A glycine, flanked on its β-strand by a valine and a leucine, lay at the heart of the site on the target, an ATP-binding protein from Mycobacterium. A 79-residue minibinder was mutated against this surface, each trial being compared with the best design up to that point, called the parent sequence. All structures and binding changes were computed by a predictive model, and none was measured.

Target sequence: MTAVSHSHTPTTSLRRVGLADPLTAAGLRHDLGYWLQRVVTPPISATRYADILCSVNEALANCAEHAYDKQPVPGAITLQATYDADRHTVRVCVADHGAWRPPVSDGDDLRGRGLALMQALADRCTVERHPEGTMICLDYDTSPD

Starting binder sequence: LEELREFASENYSPEDRERIEKILEAIEKSPLYKEVEEAFEENAEKFAFAIVKFAQKYPEFGNVEDVSLLLDLYNRLRD

Folding the sequences together gives this model.
């Protein structure tokens, strides 16, 4: 008997798109939290859960502020999360599609307080900058203590 | 874009379906129609970018709430 996958309601990935506004960012973070609790095995520790949501909240806030200008509709945000059970790793990437300018002497390409928090809470923080937008990817080891 | 209409007819309220139909019709009548269709078939990031580009160029047809509704529909369809 071959196993037939008719449903994979808990998936090892999550993808969402939305506008770069605070209500959308809050909803994306909520969806991420629910997803983490459903897919990470053994159950994610409260400390790791808090670390992920807090650091991702900073990434989402950065994207919302970066992509926001005086346009009728703000730019888009994409959130993608993956869970690798074999490596005990969660990866969360947040991308914006706003115009990005190269860093200048008194301007930051990422707001300094948000970057420091993301680097403190994630095991790895990477930033890719393009003329079309910025992608921030955060990696977390979810191994049991 | 017909996949979006079909999914909306089964999963959204009549009021939300009417809002979705208005923005889809405006897209299909615009010069950006082909770009939006291509983006829809490619990936979420390109679709979102194409929709925001449409709404920024034609604000009379795309407010934040209607664009957000369309993107929510896309998320659910691709889920």
């Amino acid at each position: 008997m071959t196993a037939v996958s008719h449903s994979h309601t808990p998936t090892t990935s999550l993808r969402r798109v939305g506008l770069a506004d605070p209500l959308t960012a809050a909803g994306l973070r909520h969806d991420l939290g629910y997803w983490l609790q459903r897919v990470v095995t053994p159950p994610i520790s409260a400390t790791r859960y808090a670390d992920i949501l807090c650091s991702v909240n900073e990434a989402l806030a950065n994207c919302a502020e970066h992509a926001y200008d005086k346009q009728p509709v703000p730019g888009a945000i994409t959130l993608q999360a993956t869970y690798d059970a074999d490596r005990h790793t969660v990866r969360v990437c947040v991308a914006d599609h706003g115009a990005w300018r190269p860093p200048v002497s008194d301007g930051d390409d990422l707001r300094g307080r948000g970057l420091a928090l993301m680097q403190a809470l994630a095991d790895r923080c990477t930033v890719e900058r393009h003329p079309e937008g910025t992608m921030i990817c955060l990696d977390y080891d979810t191994s049991p203590d | 874009l017909e996949e979006l209409r079909e999914f909306a007819s089964e999963n959204y309220s009549p009021e939300d379906r009417e809002r979705i139909e208005k923005i889809l019709e405006a897209i299909e009548k615009s010069p950006l129609y082909k770009e939006v269709e291509e983006a829809f078939e490619e990936n979420a990031e390109k679709f979102a970018f194409a929709i925001v580009k449409f709404a920024q160029k034609y604000p009379e047809f795309g407010n934040v709430e209607d664009v957000s509704l369309l993107l929510d529909l896309y998320n659910r369809l691709r889920d």

The binder began with helix 4 against target Arg15, Val17, Thr78, His97 and the stretch from Gln71 to Ala76. Helix 5 lay over the target strand from Arg16 through Gly18 to Leu19.

The first trial, Glu45Asp, shortened a helix 4 side chain that packed against target Thr78 and His97. In short, binding was likely unchanged, and the parent sequence stayed. The aspartate kept the charge and both contacts, and its added hydrogen bond to Thr78 brought no evident advantage.

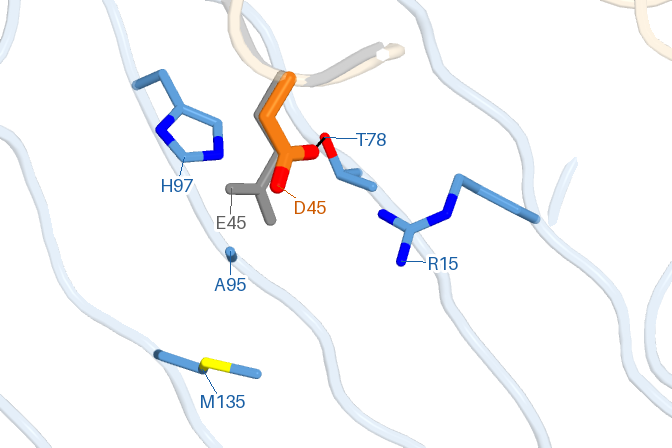
Glu45Asp near target Arg15, Thr78 and His97, with the old side chain in gray, the new one in orange and target residues in blue. In every panel, a dashed line is a polar contact in that particular model; the text counts only contacts that most of the models share.

Leu71Ala trimmed the helix 5 leucine that covered target Val17, Gly18 and Leu19. The result was a far worse predicted binder, which was discarded. No reliable bound arrangement emerged. Glycine has no side chain and leaves a hollow for a partner to fill, and alanine was probably too small to do so.

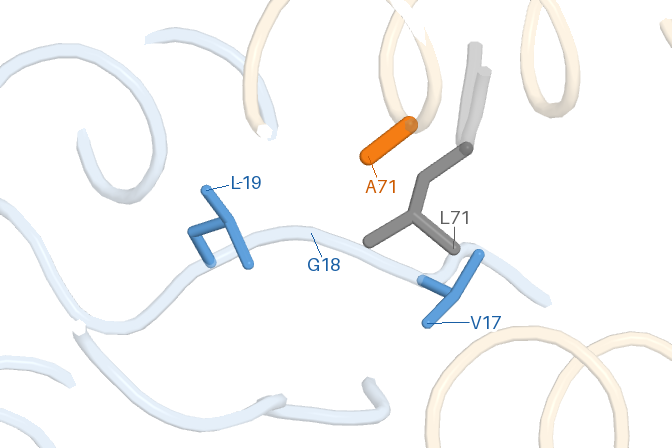
Leu71Ala beside target Val17, Gly18 and Leu19.

Ala48Leu was paired with Ser68Ala. Binder Ala48 rested on target Val17, while Ser68 only grazed target Leu19 and Thr24. What the pair produced was much weaker predicted binding, and it was dropped. The model could not place the binder with confidence. Leucine may have crowded Val17, although the two mutations were not tested separately.

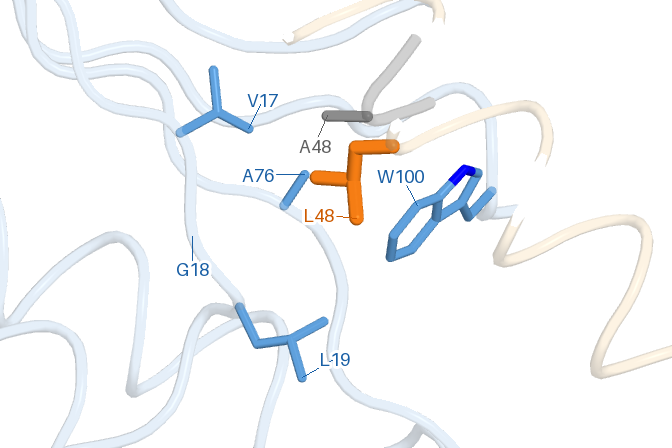
Ala48Leu with target Val17, Gly18, Leu19 and Ala76.

Val64Leu and Asn75Asp altered both ends of helix 5. Val64 packed on target Leu19 and Val73, while Asn75 lay against target Arg16 and hydrogen-bonded to the Val17 backbone. Put briefly, binding was likely far worse, and neither was kept. The binding mode became uncertain. Aspartate lacks asparagine's hydrogen-bond donor, which could have undone the backbone contact, but the larger leucine may also have interfered.

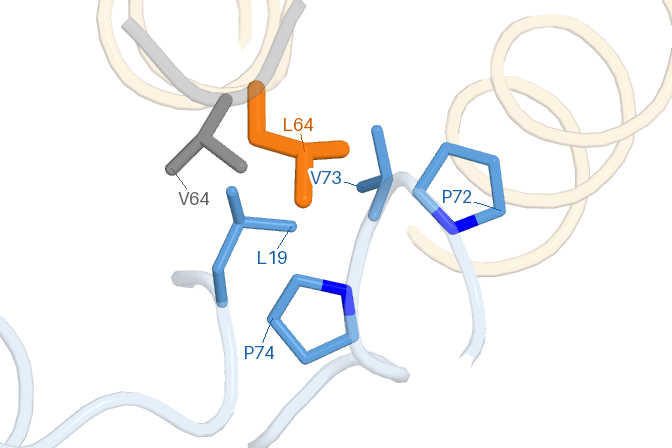
Val64Leu, laid onto the earlier design's pose, near target Leu19, Pro72, Val73 and Pro74.

Val64Thr and Ser68Arg replaced the valine on target Leu19 and Val73 and the serine at the fringe of target Leu19 and Thr24. This was a better predicted binder, and it became the parent sequence. Thr64 hydrogen-bonded to the backbone of target Pro72 and packed on Pro74. Arg68 lay along target Leu19 and Leu23, formed a salt bridge with Asp21 and hydrogen-bonded to Thr24. Arginine's long stem and charged tip seemed suited to this mixed patch, though either mutation could have supplied the gain.

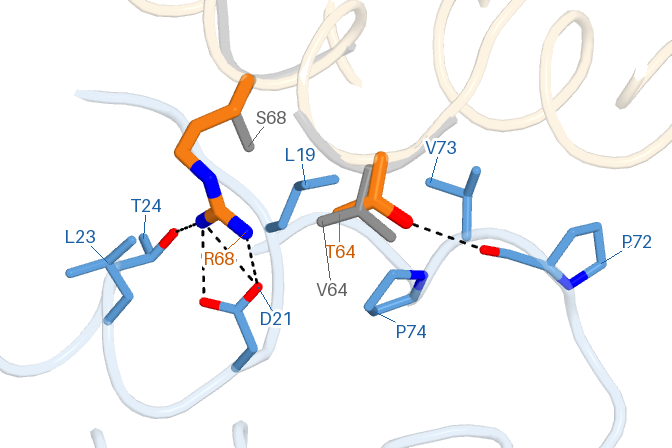
Val64Thr and Ser68Arg among target Leu19, Asp21, Leu23, Thr24, Pro72 and Pro74.

Glu6Ala changed a helix 1 residue that had no lasting contact with the target. It left predicted binding essentially unaltered and was not retained. The alanine made no steady contact either, consistent with a position outside the interface.

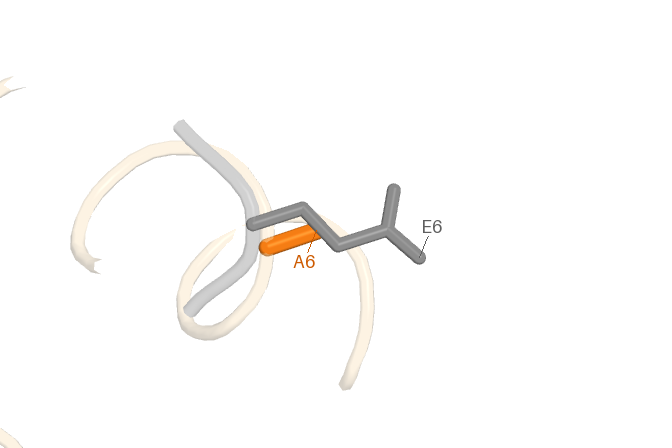
Glu6Ala, with no target residue near enough to be drawn.

Glu45Asp was then combined with Tyr74Phe. In this parent sequence, Glu45 formed a salt bridge with target Arg15 and packed on Thr78 and His97, while Tyr74 scarcely reached target Val17. The short version was likely better binding, and both were carried forward. Asp45 exchanged the salt bridge for a hydrogen bond to Thr78, and Phe74 settled against Val17. Losing the hydroxyl may have suited that nonpolar neighbor. The earlier neutral result for Glu45Asp pointed toward Phe74, but it came from a different parent sequence.

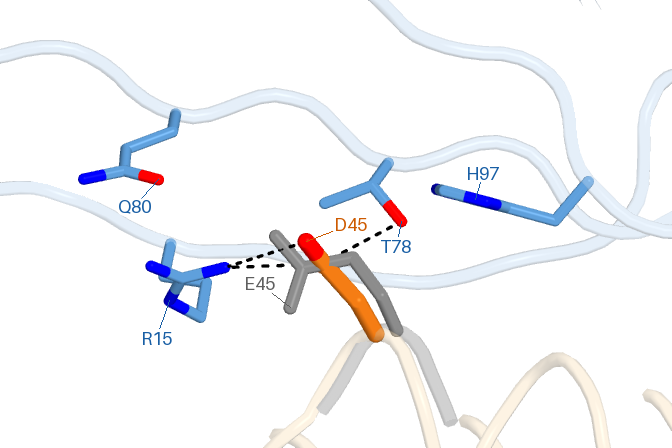
Glu45Asp with target Arg15, Thr78 and His97.

Phe49Val removed an aromatic ring from helix 4 where it met target His97. The outcome was a better predicted binder and a new parent sequence. Valine still packed on His97, while binder Arg68 lost its contacts with target Leu19 and Thr24. The contacts did not explain the improvement.

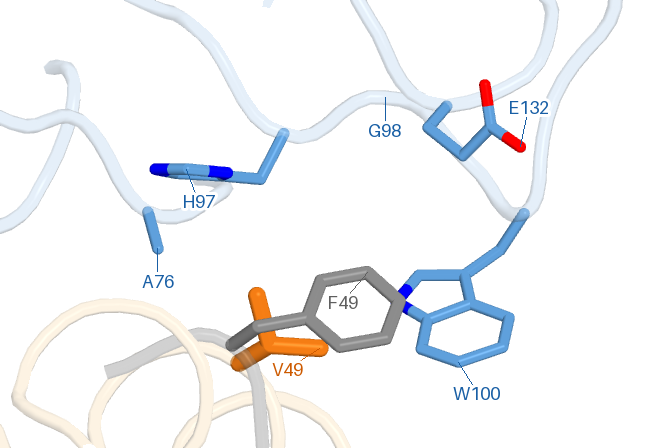
Phe49Val near target Ala76, His97 and Trp100.

Ala48Trp and Asn75Met replaced the alanine on target Val17 and the asparagine that touched target Arg16 and Val17 and bonded to the latter's backbone. Together they produced far weaker predicted binding and were rejected. No dependable complex was obtained. Tryptophan may have been too bulky, and methionine could not reproduce the amide's hydrogen bond, so either might have been responsible.

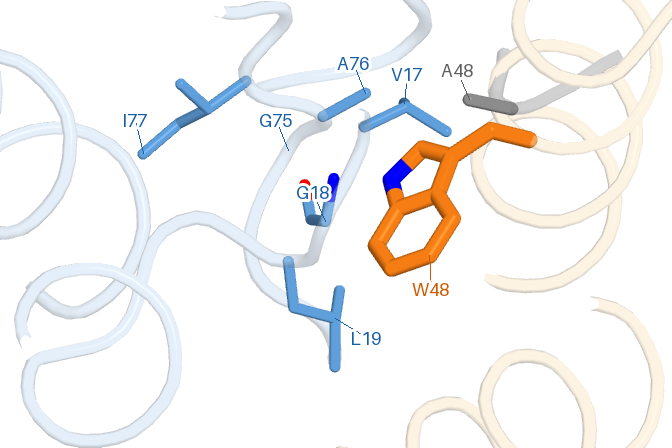
Ala48Trp beside target Val17, Gly18, Leu19 and Ala76.

Asp45Gln was tried with Val52Ile. Asp45 now formed a salt bridge with target Arg15, hydrogen-bonded to Thr78 and touched His97, while Val52 sat on target Gly75 and Ala76. In brief, binding was likely worse, and the parent sequence stood. Gln45 kept its packing but lost the salt bridge and hydrogen bond. Ile52 additionally reached target Leu19 and Val73, and contact with Leu19 was gained by binder Arg68 but lost by Leu71. Either the missing charge or this rearranged packing could have been costly.

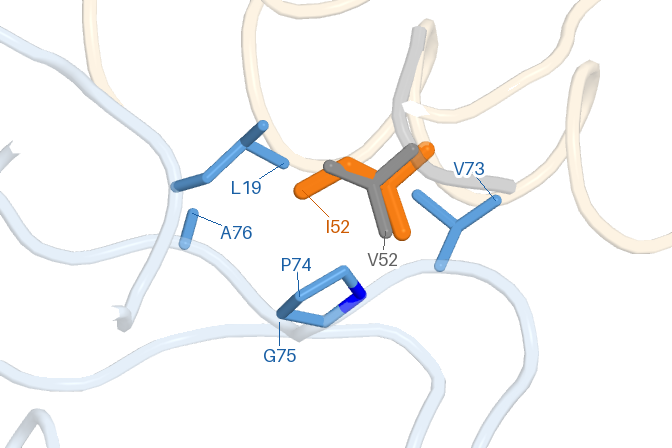
Val52Ile with target Leu19, Val73, Gly75 and Ala76.

Thr64Phe put a large ring in place of the threonine that packed on target Pro74. It made a worse predicted binder and was set aside. Phe64 touched target Leu19 and Asp21 as well as Pro74, so wider contact did not ensure improvement. A nonpolar ring beside the charged Asp21 may have been a poor match.

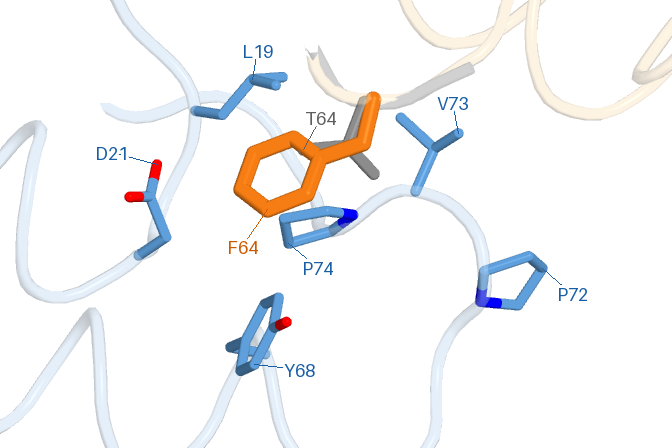
Thr64Phe near target Leu19, Asp21 and Pro74.

Asp45Met and Ala48Ser changed the aspartate that engaged target Arg15, Thr78 and His97 and the alanine on target Val17. What they yielded was weaker predicted binding, and neither was kept. Met45 retained only His97, and Ser48 still touched Val17. Binder Ala44 gained contact with target Arg15, and Arg68 recovered target Leu19 and Thr24. These gains apparently did not offset losing the acid, placing a hydroxyl against valine, or both.

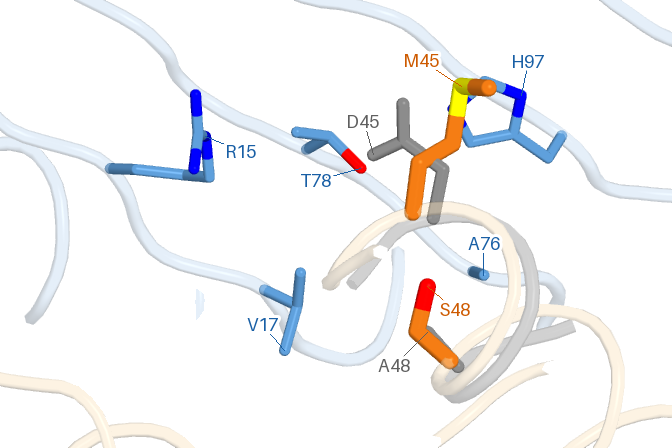
Asp45Met and Ala48Ser with target Arg15, Val17, Thr78 and His97.

Val52Arg and Gln56Met altered the valine on target Gly75 and Ala76 and the glutamine bonded to the backbone of target Val73. The upshot was likely worse binding, and the pair was dropped. Arg52 hydrogen-bonded to target Gln71 and the backbone of Val73 and Pro74, but left Ala76. Met56 packed on target Pro72 and Val73 without a hydrogen bond. Arginine is costly to immobilize and strip of water, so its new bonds may not have repaid the lost contacts.

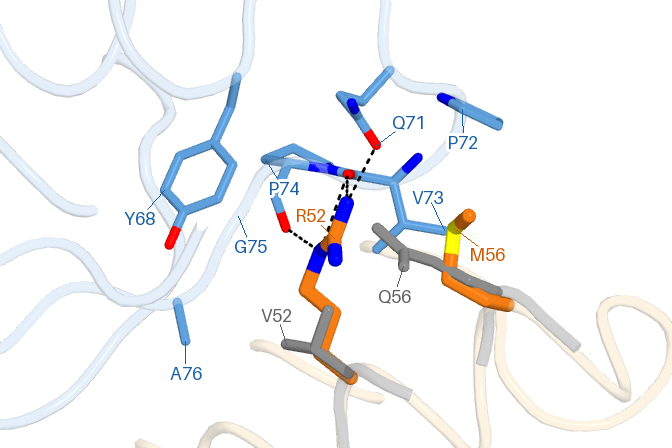
Val52Arg and Gln56Met along target Gln71, Pro72, Val73, Pro74, Gly75 and Ala76.

Leu71Ile changed the shape, but not the size, of the side chain then lying on target Gly18 and Leu19. The variant was a far worse predicted binder and was discarded. Ile71 touched Val17 and Leu19 but missed Gly18. Binder Val52, Phe74 and Asn75 also lost packing on target Ala76, Val17 and Arg16, respectively. Branching close to the backbone probably kept isoleucine out of the hollow and unsettled its neighbors.

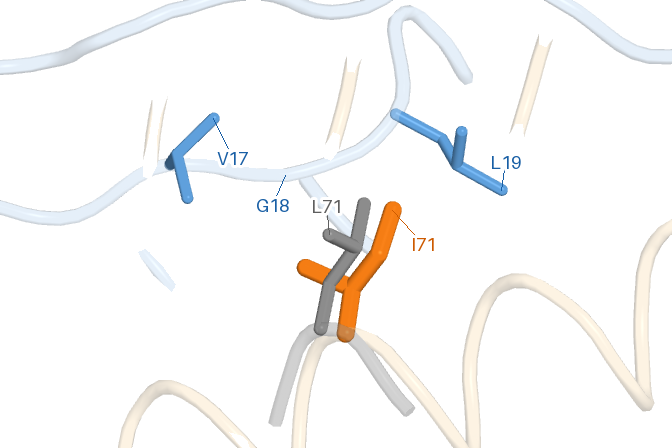
Leu71Ile at target Val17, Gly18 and Leu19.

Val49Glu and Arg68Thr replaced the valine on target His97 and the arginine that paired with target Asp21 and packed on Leu23. They produced much weaker predicted binding and were not kept. Glu49 packed on and hydrogen-bonded to His97, whereas Thr68 merely brushed target Leu19, Asp21 and Thr24. Losing arginine's charge and reach was a plausible cause, though a penalty from the glutamate could not be excluded.

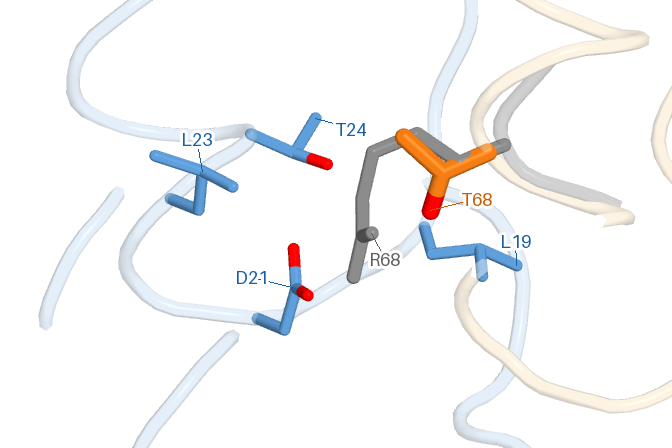
Arg68Thr near target Leu19, Asp21, Leu23 and Thr24.

Leu71Phe substituted an aromatic ring for the leucine on target Gly18 and Leu19. In short, binding was likely better, and the variant became the parent sequence. Phe71 spanned Val17, Gly18 and Leu19. Binder Thr64 gained packing on target Leu19 and Val73, while Asn75 lost its packing on Val17. A flat ring can lie close to the backbone that glycine exposes, plausibly covering a hollow that alanine and isoleucine left open.

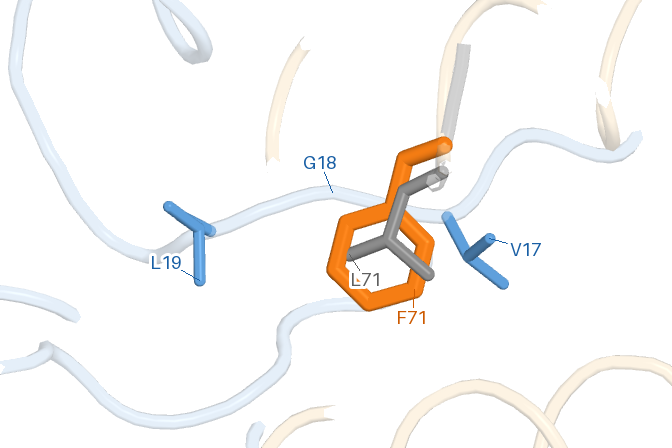
Leu71Phe beside target Val17, Gly18 and Leu19.

Asn75Trp replaced the asparagine that packed on target Arg16 and hydrogen-bonded to the Val17 backbone. This gave a far worse predicted binder, and the parent sequence was retained. The model found no convincing placement. Together with the paired trials involving aspartate and methionine, this suggested that the strand required a compact amide here.

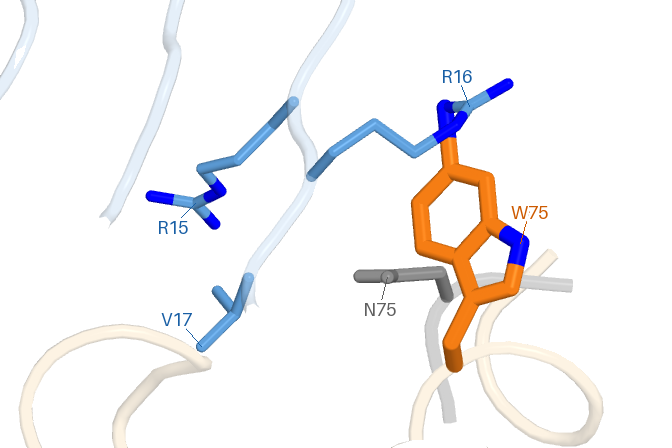
Asn75Trp next to target Arg15, Arg16 and Val17.

The best design overall carried Glu45Asp, Phe49Val, Val64Thr, Ser68Arg, Leu71Phe and Tyr74Phe. Its interface was modelled with confidence, and its predicted binding was far better than that of the starting design.

Final binder sequence: LEELREFASENYSPEDRERIEKILEAIEKSPLYKEVEEAFEENADKFAVAIVKFAQKYPEFGNTEDVRLLFDLFNRLRD

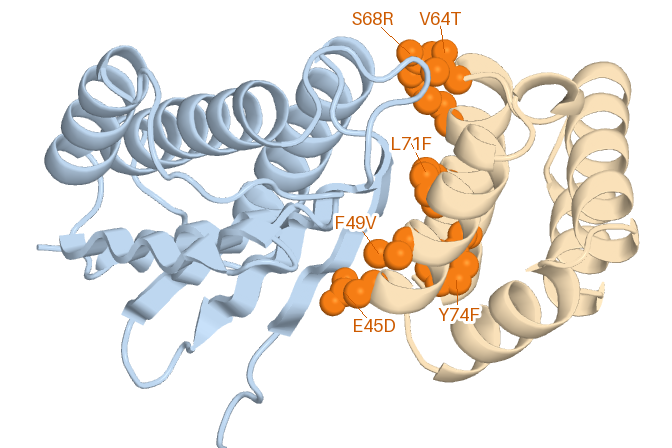
The whole final complex, with the target in pale blue, the binder in pale orange and side chains differing from the start as orange spheres.

The predictions favored a binder that covered the target's Val17, Gly18 and Leu19 with nonpolar side chains and secured the margins with polar ones. The clearest preferences were for phenylalanine at binder position 71, over the glycine, and asparagine at 75, bonded to the strand backbone. Valine was preferred to phenylalanine at 49, and threonine to phenylalanine at 64.

Paired mutations gave more tentative support to alanine at 48 and phenylalanine at 74 against target Val17, valine at 52 on target Gly75 and Ala76, and glutamine at 56 for the target Val73 backbone. They also favored an acid at 45 near target Arg15 and Thr78, and arginine at 68 facing target Asp21. Binder Ala55, Val67 and Asp79 contacted target Val73, Leu19 and Arg16, respectively, but were never varied. The predictions argued against a small or β-branched residue at 71, bulk at 48, 64 or 75, and removal of the charges at 45 and 68.